The surface this nanobody covers is made of strands and adjoining loops, where hydrophobic and aromatic side chains lie among charged ones. It belongs to a LytR/AlgR family response regulator transcription factor from Bacteroidota.

Target sequence: MSDILYIEGLKDYVIIYLVTQKVITLMNIKTIHDLLPKSFFVRVSKSYIINVNNIDSVDNNTVYIGENEIPIGNVYRDHFFNEFVTRKILSK

Starting nanobody: QVQLQESGGGLVQPGGSLRLSCAASGDNFNLYVMGWYRQAPGHQRELVAVKTAGDATIYTESVKGRFTISRDNARKMVYLQMNSLKPEDTAVYYCNAELGPQFRRPGVPYDYWGQGTQVTVSS

Backbone model:
Amino acid sequence: MSDILYIEGLKDYVIIYLVTQKVITLMNIKTIHDLLPKSFFVRVSKSYIINVNNIDSVDNNTVYIGENEIPIGNVYRDHFFNEFVTRKILSK
Amino acid sequence: QVQLQESGGGLVQPGGSLRLSCAASGDNFNLYVMGWYRQAPGHQRELVAVKTAGDATIYTESVKGRFTISRDNARKMVYLQMNSLKPEDTAVYYCNAELGPQFRRPGVPYDYWGQGTQVTVSS
Repeated sequence: MSDILYIEGLKDYVIIYLVTQKVITLMNIKTIHDLLPKSFFVRVSKSYIINVNNIDSVDNNTVYIGENEIPIGNVYRDHFFNEFVTRKILSK
Repeated sequence: QVQLQESGGGLVQPGGSLRLSCAASGDNFNLYVMGWYRQAPGHQRELVAVKTAGDATIYTESVKGRFTISRDNARKMVYLQMNSLKPEDTAVYYCNAELGPQFRRPGVPYDYWGQGTQVTVSS
């Protein structure tokens, strides 16, 4: 699970971005999110799930994971920041 | 702005083979996930195979071990090698290019389709 950086949803499949490779699986983003630990994997938009343990930094609209800039959707913003703040508090 | 042109369809006997080709035009070919889809009469269009610019690939279960997707990024070509064809593979096969979500812009198309090529497997 820590090897997963983020997940990108396309039509009827997702691309799972790992540290060293990409993997495609035939499911939609909602389905794969349901199979993952919700404490680590937070949906940040219609197209993206991120692993909070691999976040480098966050601004108002973007999650940074390595060189990747992952946009935060308006509808997902409050949930994401609540989960991110909770994770930071518990991890200290 | 991608245009896709399929070729290589035809009539083949069960157990036979065909190779489909898809020529793409336009810029940024490497930013697209390329794929083959098929549609039989009375059915929804279904994913057959998709491939990123790199090694990531997936097949629908019914074609695993029989079909192989490949792409030539320099020539902007996508191929589908279809072996051990069955009558249930009969369909129109469509080439597809889908731009990754991080590169999409509001109001700009990001999902492109060819016109399709007919594959008929008859006993």

Structures are modelled, and each effect on binding is judged by a computed interface score rather than by experiment. Numbering is sequential along each chain, not by an antibody scheme.

## Trial 1: position 59

What does Y to T at position 59, in CDR2, do? Predicted affinity is essentially unchanged, so the starting design stays. Either side chain only grazes the target's L26, and a new hydrogen bond from binder Y37 to target D12 brings no evident benefit.

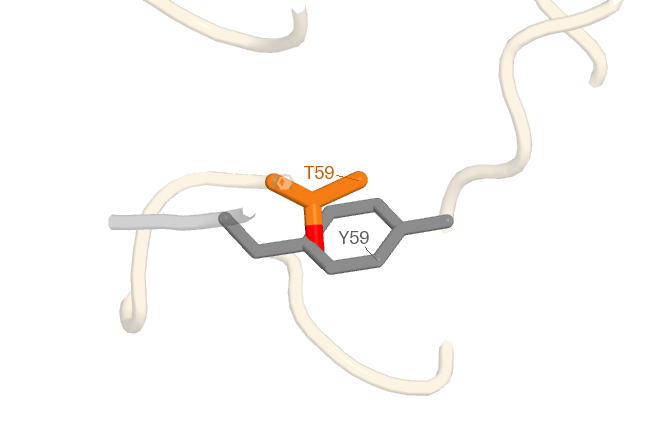
Y to T at position 59, old side chain gray and new orange, with no target residue (blue in other close-ups) near enough to draw. In every panel, a dashed line is a polar contact in that particular model; only those that persist from model to model count as bonds in the text.

## Trial 2: position 104

How does R to Q at position 104, in CDR3, fare? It underperforms badly in silico, with no reliable binding pose. The arginine only brushes the target's L10, too little to explain the loss.

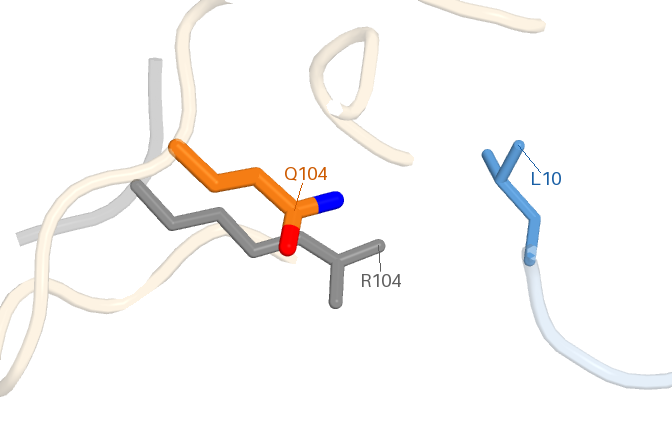
R to Q at position 104, overlaid on the earlier pose, with target L10.

## Trial 3: position 50

What about V to Y at position 50, in CDR2? The variant is far less likely to bind, by the model, which cannot place it with confidence. Valine rests against the target's Y13 and I24, where an aromatic ring may not fit.

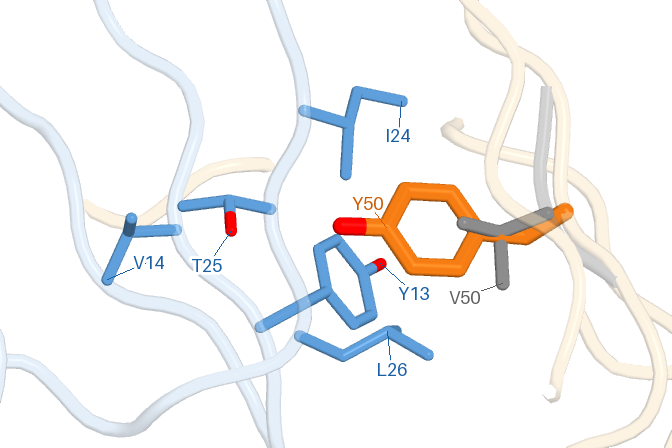
V to Y at position 50, overlaid on the earlier pose, with target Y13, I24 and L26.

## Trial 4: position 111

What follows from D to Y at position 111, in CDR3? The design is superior by the score and becomes the running best. A salt bridge to the target's K11 gives way to packing against it, and binder Y37 trades its contact with K11 for a hydrogen bond to target D12. K11 also loses its hydrogen bond to binder N96 and salt bridge to binder E98, so covering the lysine's hydrocarbon stem may matter more than pairing its charge.

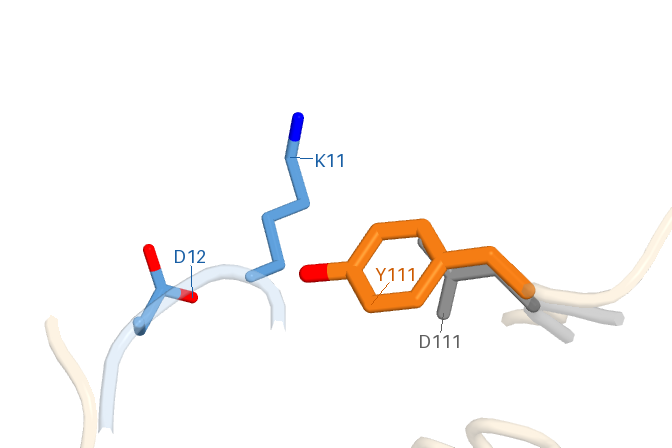
D to Y at position 111, with target K11 and D12.

## Trial 5: positions 57 and 58

How does CDR2 take T to P at position 57 with I to D at position 58? Predicted affinity drops steeply, and the pose is uncertain. T57 hardly reaches the target's I24, while I58 lies against I24 and L26. Proline may distort the backbone, or aspartate may put charge on a greasy patch.

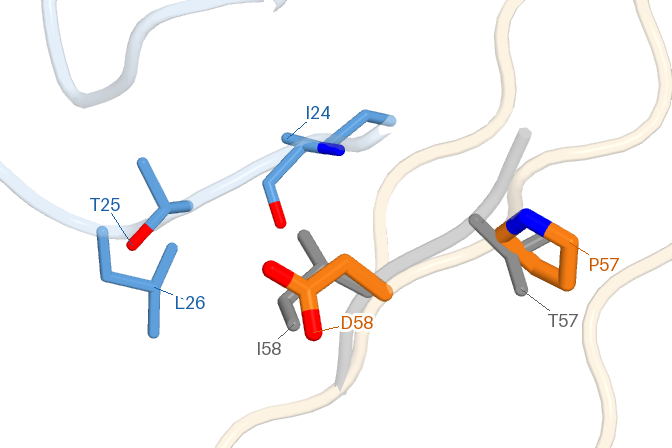
T to P at position 57 and I to D at position 58, overlaid on the earlier pose, with target I24 and L26.

## Trial 6: positions 100 and 111

What if CDR3 carries G to L at position 100 and Y to W at position 111? The pair is far inferior by the score and yields no dependable pose. G100 skims the target's E8 and Y111 leans on its K11; added bulk could disturb either spot.

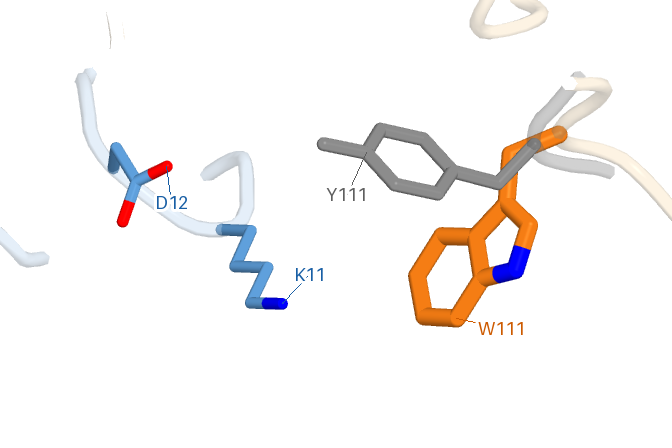
Y to W at position 111, with target K11 and D12.

## Trial 7: position 58

Where does I to R at position 58 lead? This is expected to be a much weaker binder, without a settled pose. The target's hydrophobic I24 and L26 probably need a nonpolar partner, which would also fit the aspartate result.

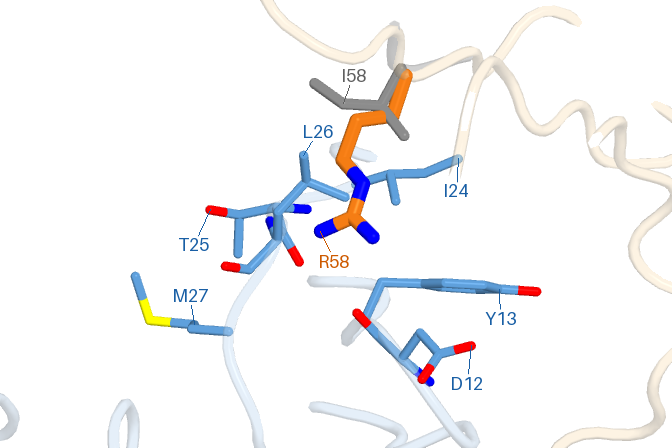
I to R at position 58, overlaid on the earlier pose, with target I24 and L26.

## Trial 8: positions 100 and 104

What comes of G to S at position 100 with R to E at position 104? Together they underperform by a wide margin in silico. Serine gains a hydrogen bond to the target's E8, while glutamate makes no lasting contact. Losing the arginine is a suspect, given trial 2, but the effects cannot be separated.

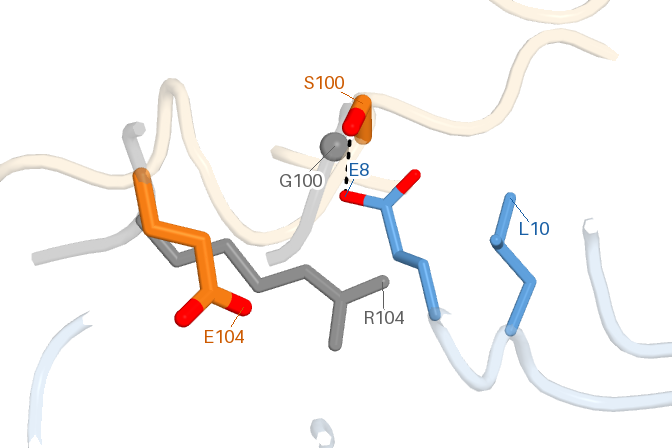
G to S at position 100 and R to E at position 104, with target E8 and L10.

## Trial 9: positions 56 and 102

How do A to S at position 56, in CDR2, and Q to R at position 102, in CDR3, do together? Predicted affinity decreases sharply, and no trustworthy pose emerges. In the running best, A56 nestles against the target's K22 and I24, and the backbone of Q102 hydrogen-bonds to its Y48. This trial alone cannot assign the blame.

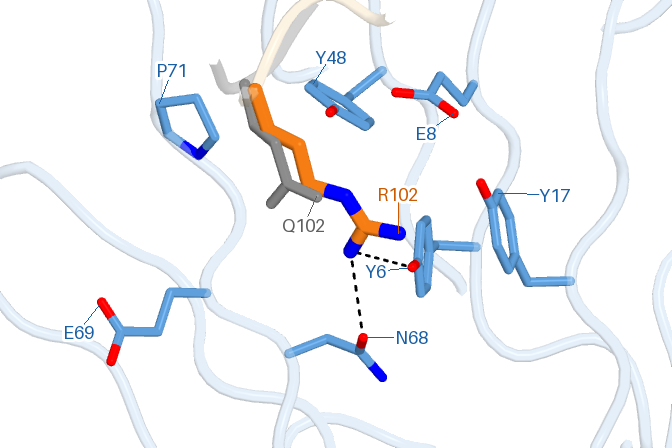
Q to R at position 102, with target Y6, E8, Y48 and N68.

## Trial 10: position 50

What does V to R at position 50 bring? By the model, binding becomes far less likely and the pose is unresolved. Like tyrosine, arginine is much larger than valine, suggesting limited room beside the target's Y13.

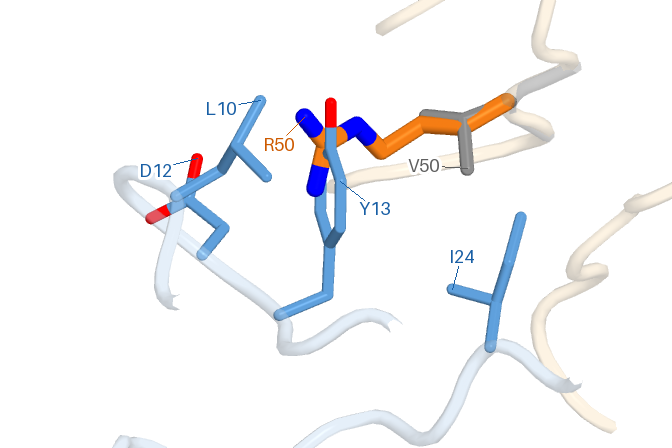
V to R at position 50, overlaid on the earlier pose, with target Y13 and I24.

## Trial 11: position 56

And A to V at position 56? It is markedly inferior by the score, with no convincing pose. Alanine already touches the target's K22 and I24, so even a small branched side chain may crowd them.

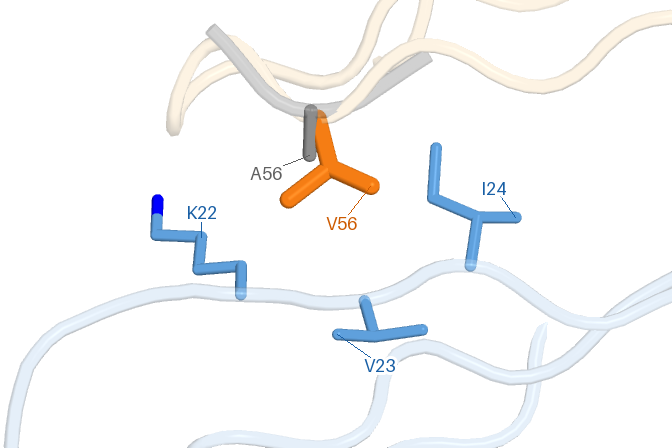
A to V at position 56, overlaid on the earlier pose, with target K22 and I24.

## Trial 12: positions 98 and 101

What happens in CDR3 with E to W at position 98 and P to W at position 101? A far weaker binder is expected, and its placement is uncertain. E98 lies against the target's L10 and K11 and hydrogen-bonds to the K11 backbone, while P101 fits among E8, L10, S47 and Y48. Either tryptophan could upset this close fit.

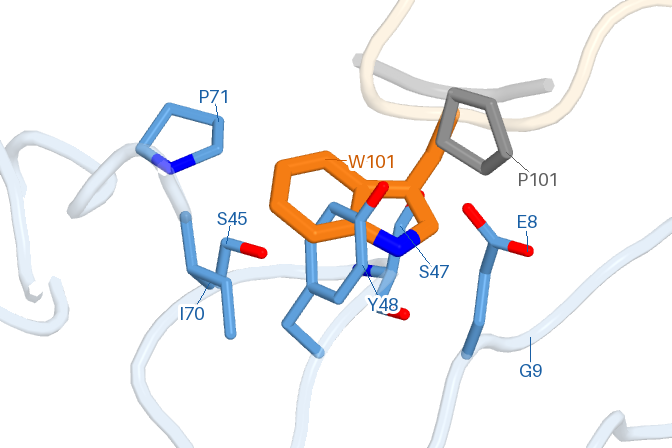
P to W at position 101, overlaid on the earlier pose, with target E8, S47 and Y48.

## Trial 13: position 102

How does Q to R at position 102 do alone? It outperforms the running best in silico and takes its place. The backbone bond to the target's Y48 remains, while the long, positive side chain packs against Y6 and Y48, hydrogen-bonds to Y6 and N68, and forms a salt bridge with E8. This points to serine at binder position 56 as the trouble in trial 9.

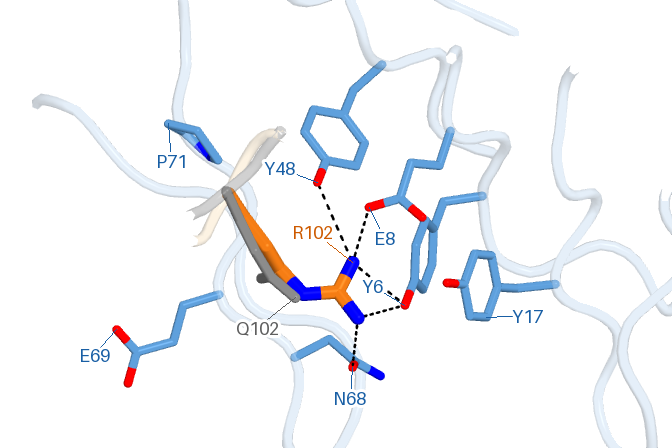
Q to R at position 102, with target Y6, E8, Y48 and N68.

## Trial 14: position 111

What about Y to W at position 111 by itself? Predicted affinity falls a long way, and the model finds no secure pose. The larger ring system may not fit where tyrosine meets the target's K11, which could also account for trial 6.

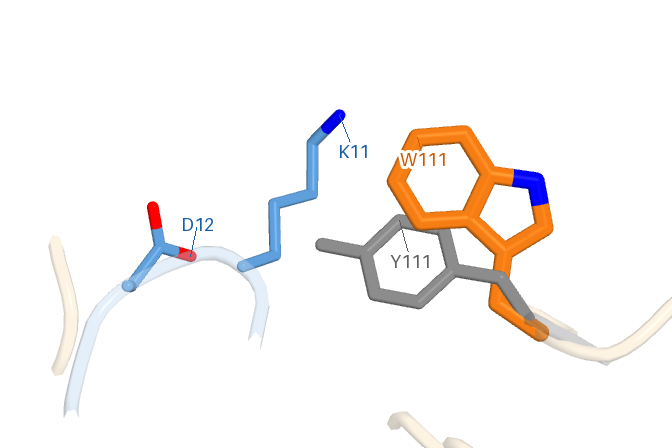
Y to W at position 111, overlaid on the earlier pose, with target K11 and D12.

## Trial 15: positions 33 and 102

How do V to L at position 33, in CDR1, and R to I at position 102 fare? The combination is much less likely to bind, by the model, and lacks a reliable pose. Isoleucine cannot reproduce arginine's polar bonds to the target's Y6, E8 and N68. Leucine might also disturb valine's fit against target L10 and Y13.

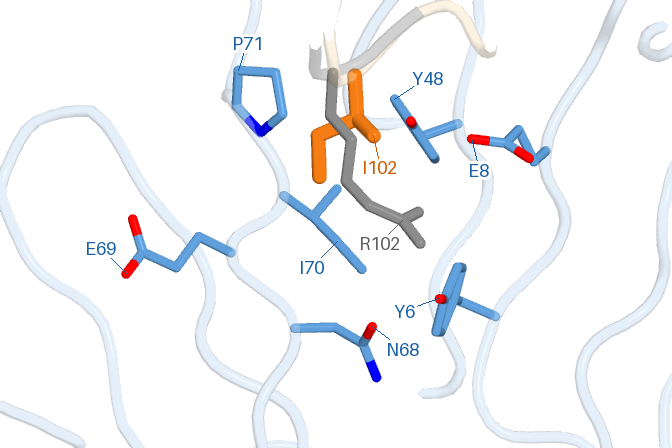
R to I at position 102, overlaid on the earlier pose, with target Y6, E8, Y48 and N68.

## Trial 16: positions 52 and 103

What results from T to D at position 52, in CDR2, with F to Y at position 103, in CDR3? Predicted affinity increases, and both enter the running best. Threonine only skirts the target's I15, K22 and I24, whereas aspartate forms a salt bridge with K22. Binder E98 also gains a hydrogen bond to target Y13. Neither residue at 103 holds a steady target contact, so the salt bridge is the likelier cause, though it is not tested alone.

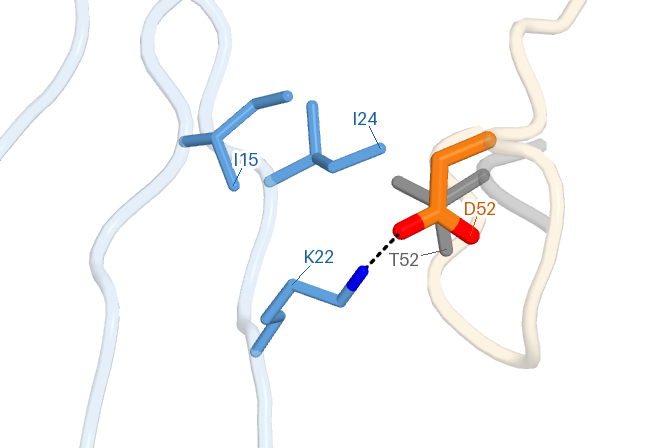
T to D at position 52, with target I15, K22 and I24.

## Trial 17: position 33

What does V to M at position 33 do? It performs about equally in silico, and valine stays. Methionine keeps the target's L10 and Y13 and reaches I15, but binder E98 loses its packing on target K11 and its hydrogen bond to Y13, perhaps cancelling the gain.

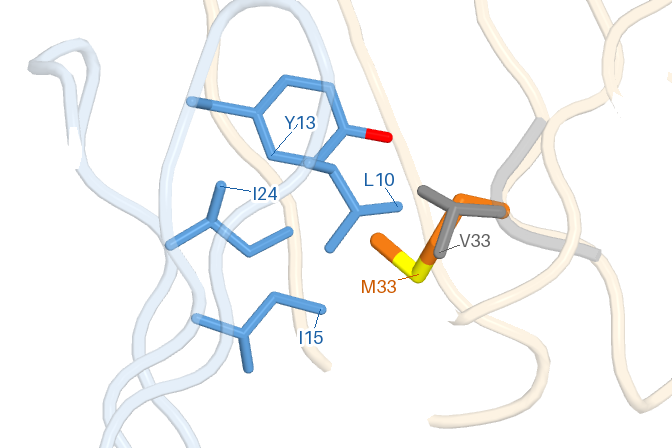
V to M at position 33, with target L10, Y13 and I15.

## Trial 18: position 104

How does R to S at position 104 turn out? It is inferior by the score and is not kept. Serine makes no lasting target contact, and binder V33 and P101 both lose their packing on the target's L10. The arginine may therefore support the interface indirectly, perhaps by shaping CDR3.

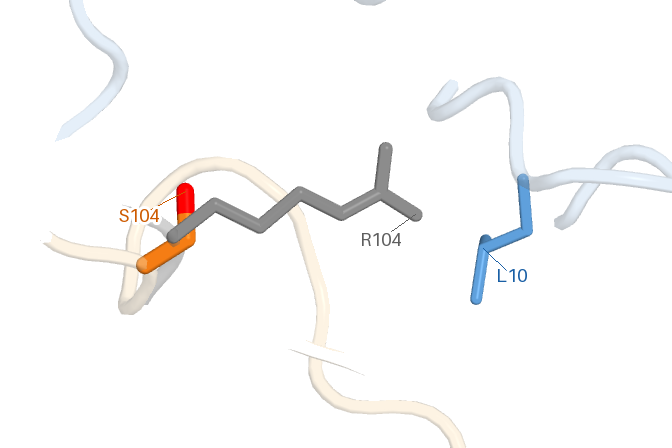
R to S at position 104, with target L10.

## What the predictions favor

The best design overall carries D to Y at position 111, Q to R at position 102, T to D at position 52 and F to Y at position 103. It is far superior to the start by the score, and its interface is modelled with confidence.

Final nanobody: QVQLQESGGGLVQPGGSLRLSCAASGDNFNLYVMGWYRQAPGHQRELVAVKDAGDATIYTESVKGRFTISRDNARKMVYLQMNSLKPEDTAVYYCNAELGPRYRRPGVPYYYWGQGTQVTVSS

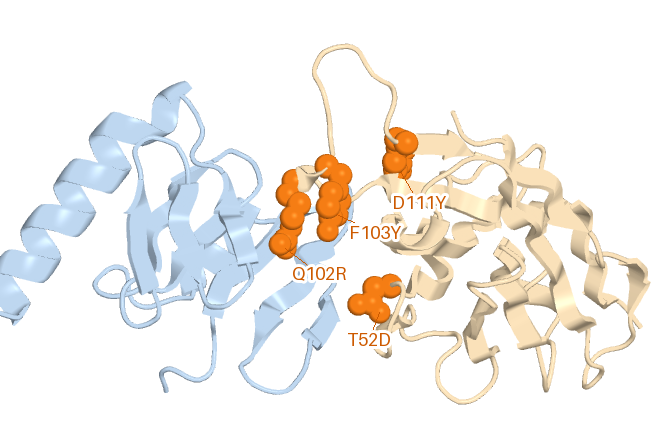
The final complex, target pale blue and binder pale orange, with side chains that differ from the start as orange spheres.

The predictions favor nonpolar side chains over the target's L10, Y13, I24 and L26, supplied by binder V33, L47, V50, A56 and I58, with P101 fitting between target L10 and Y48. Around this patch they favor arginine at binder position 102 for the target's E8, Y6 and Y48, and probably aspartate at 52 for its K22. At the target's K11 and D12 loop, tyrosine is preferred at 111, alongside binder E98 and Y37. R104 is worth keeping despite its scant contact.

The substitutions to avoid, on these predictions, are large side chains at binder position 50, anything tried in place of alanine at 56, charge at 58 and tryptophan at 111.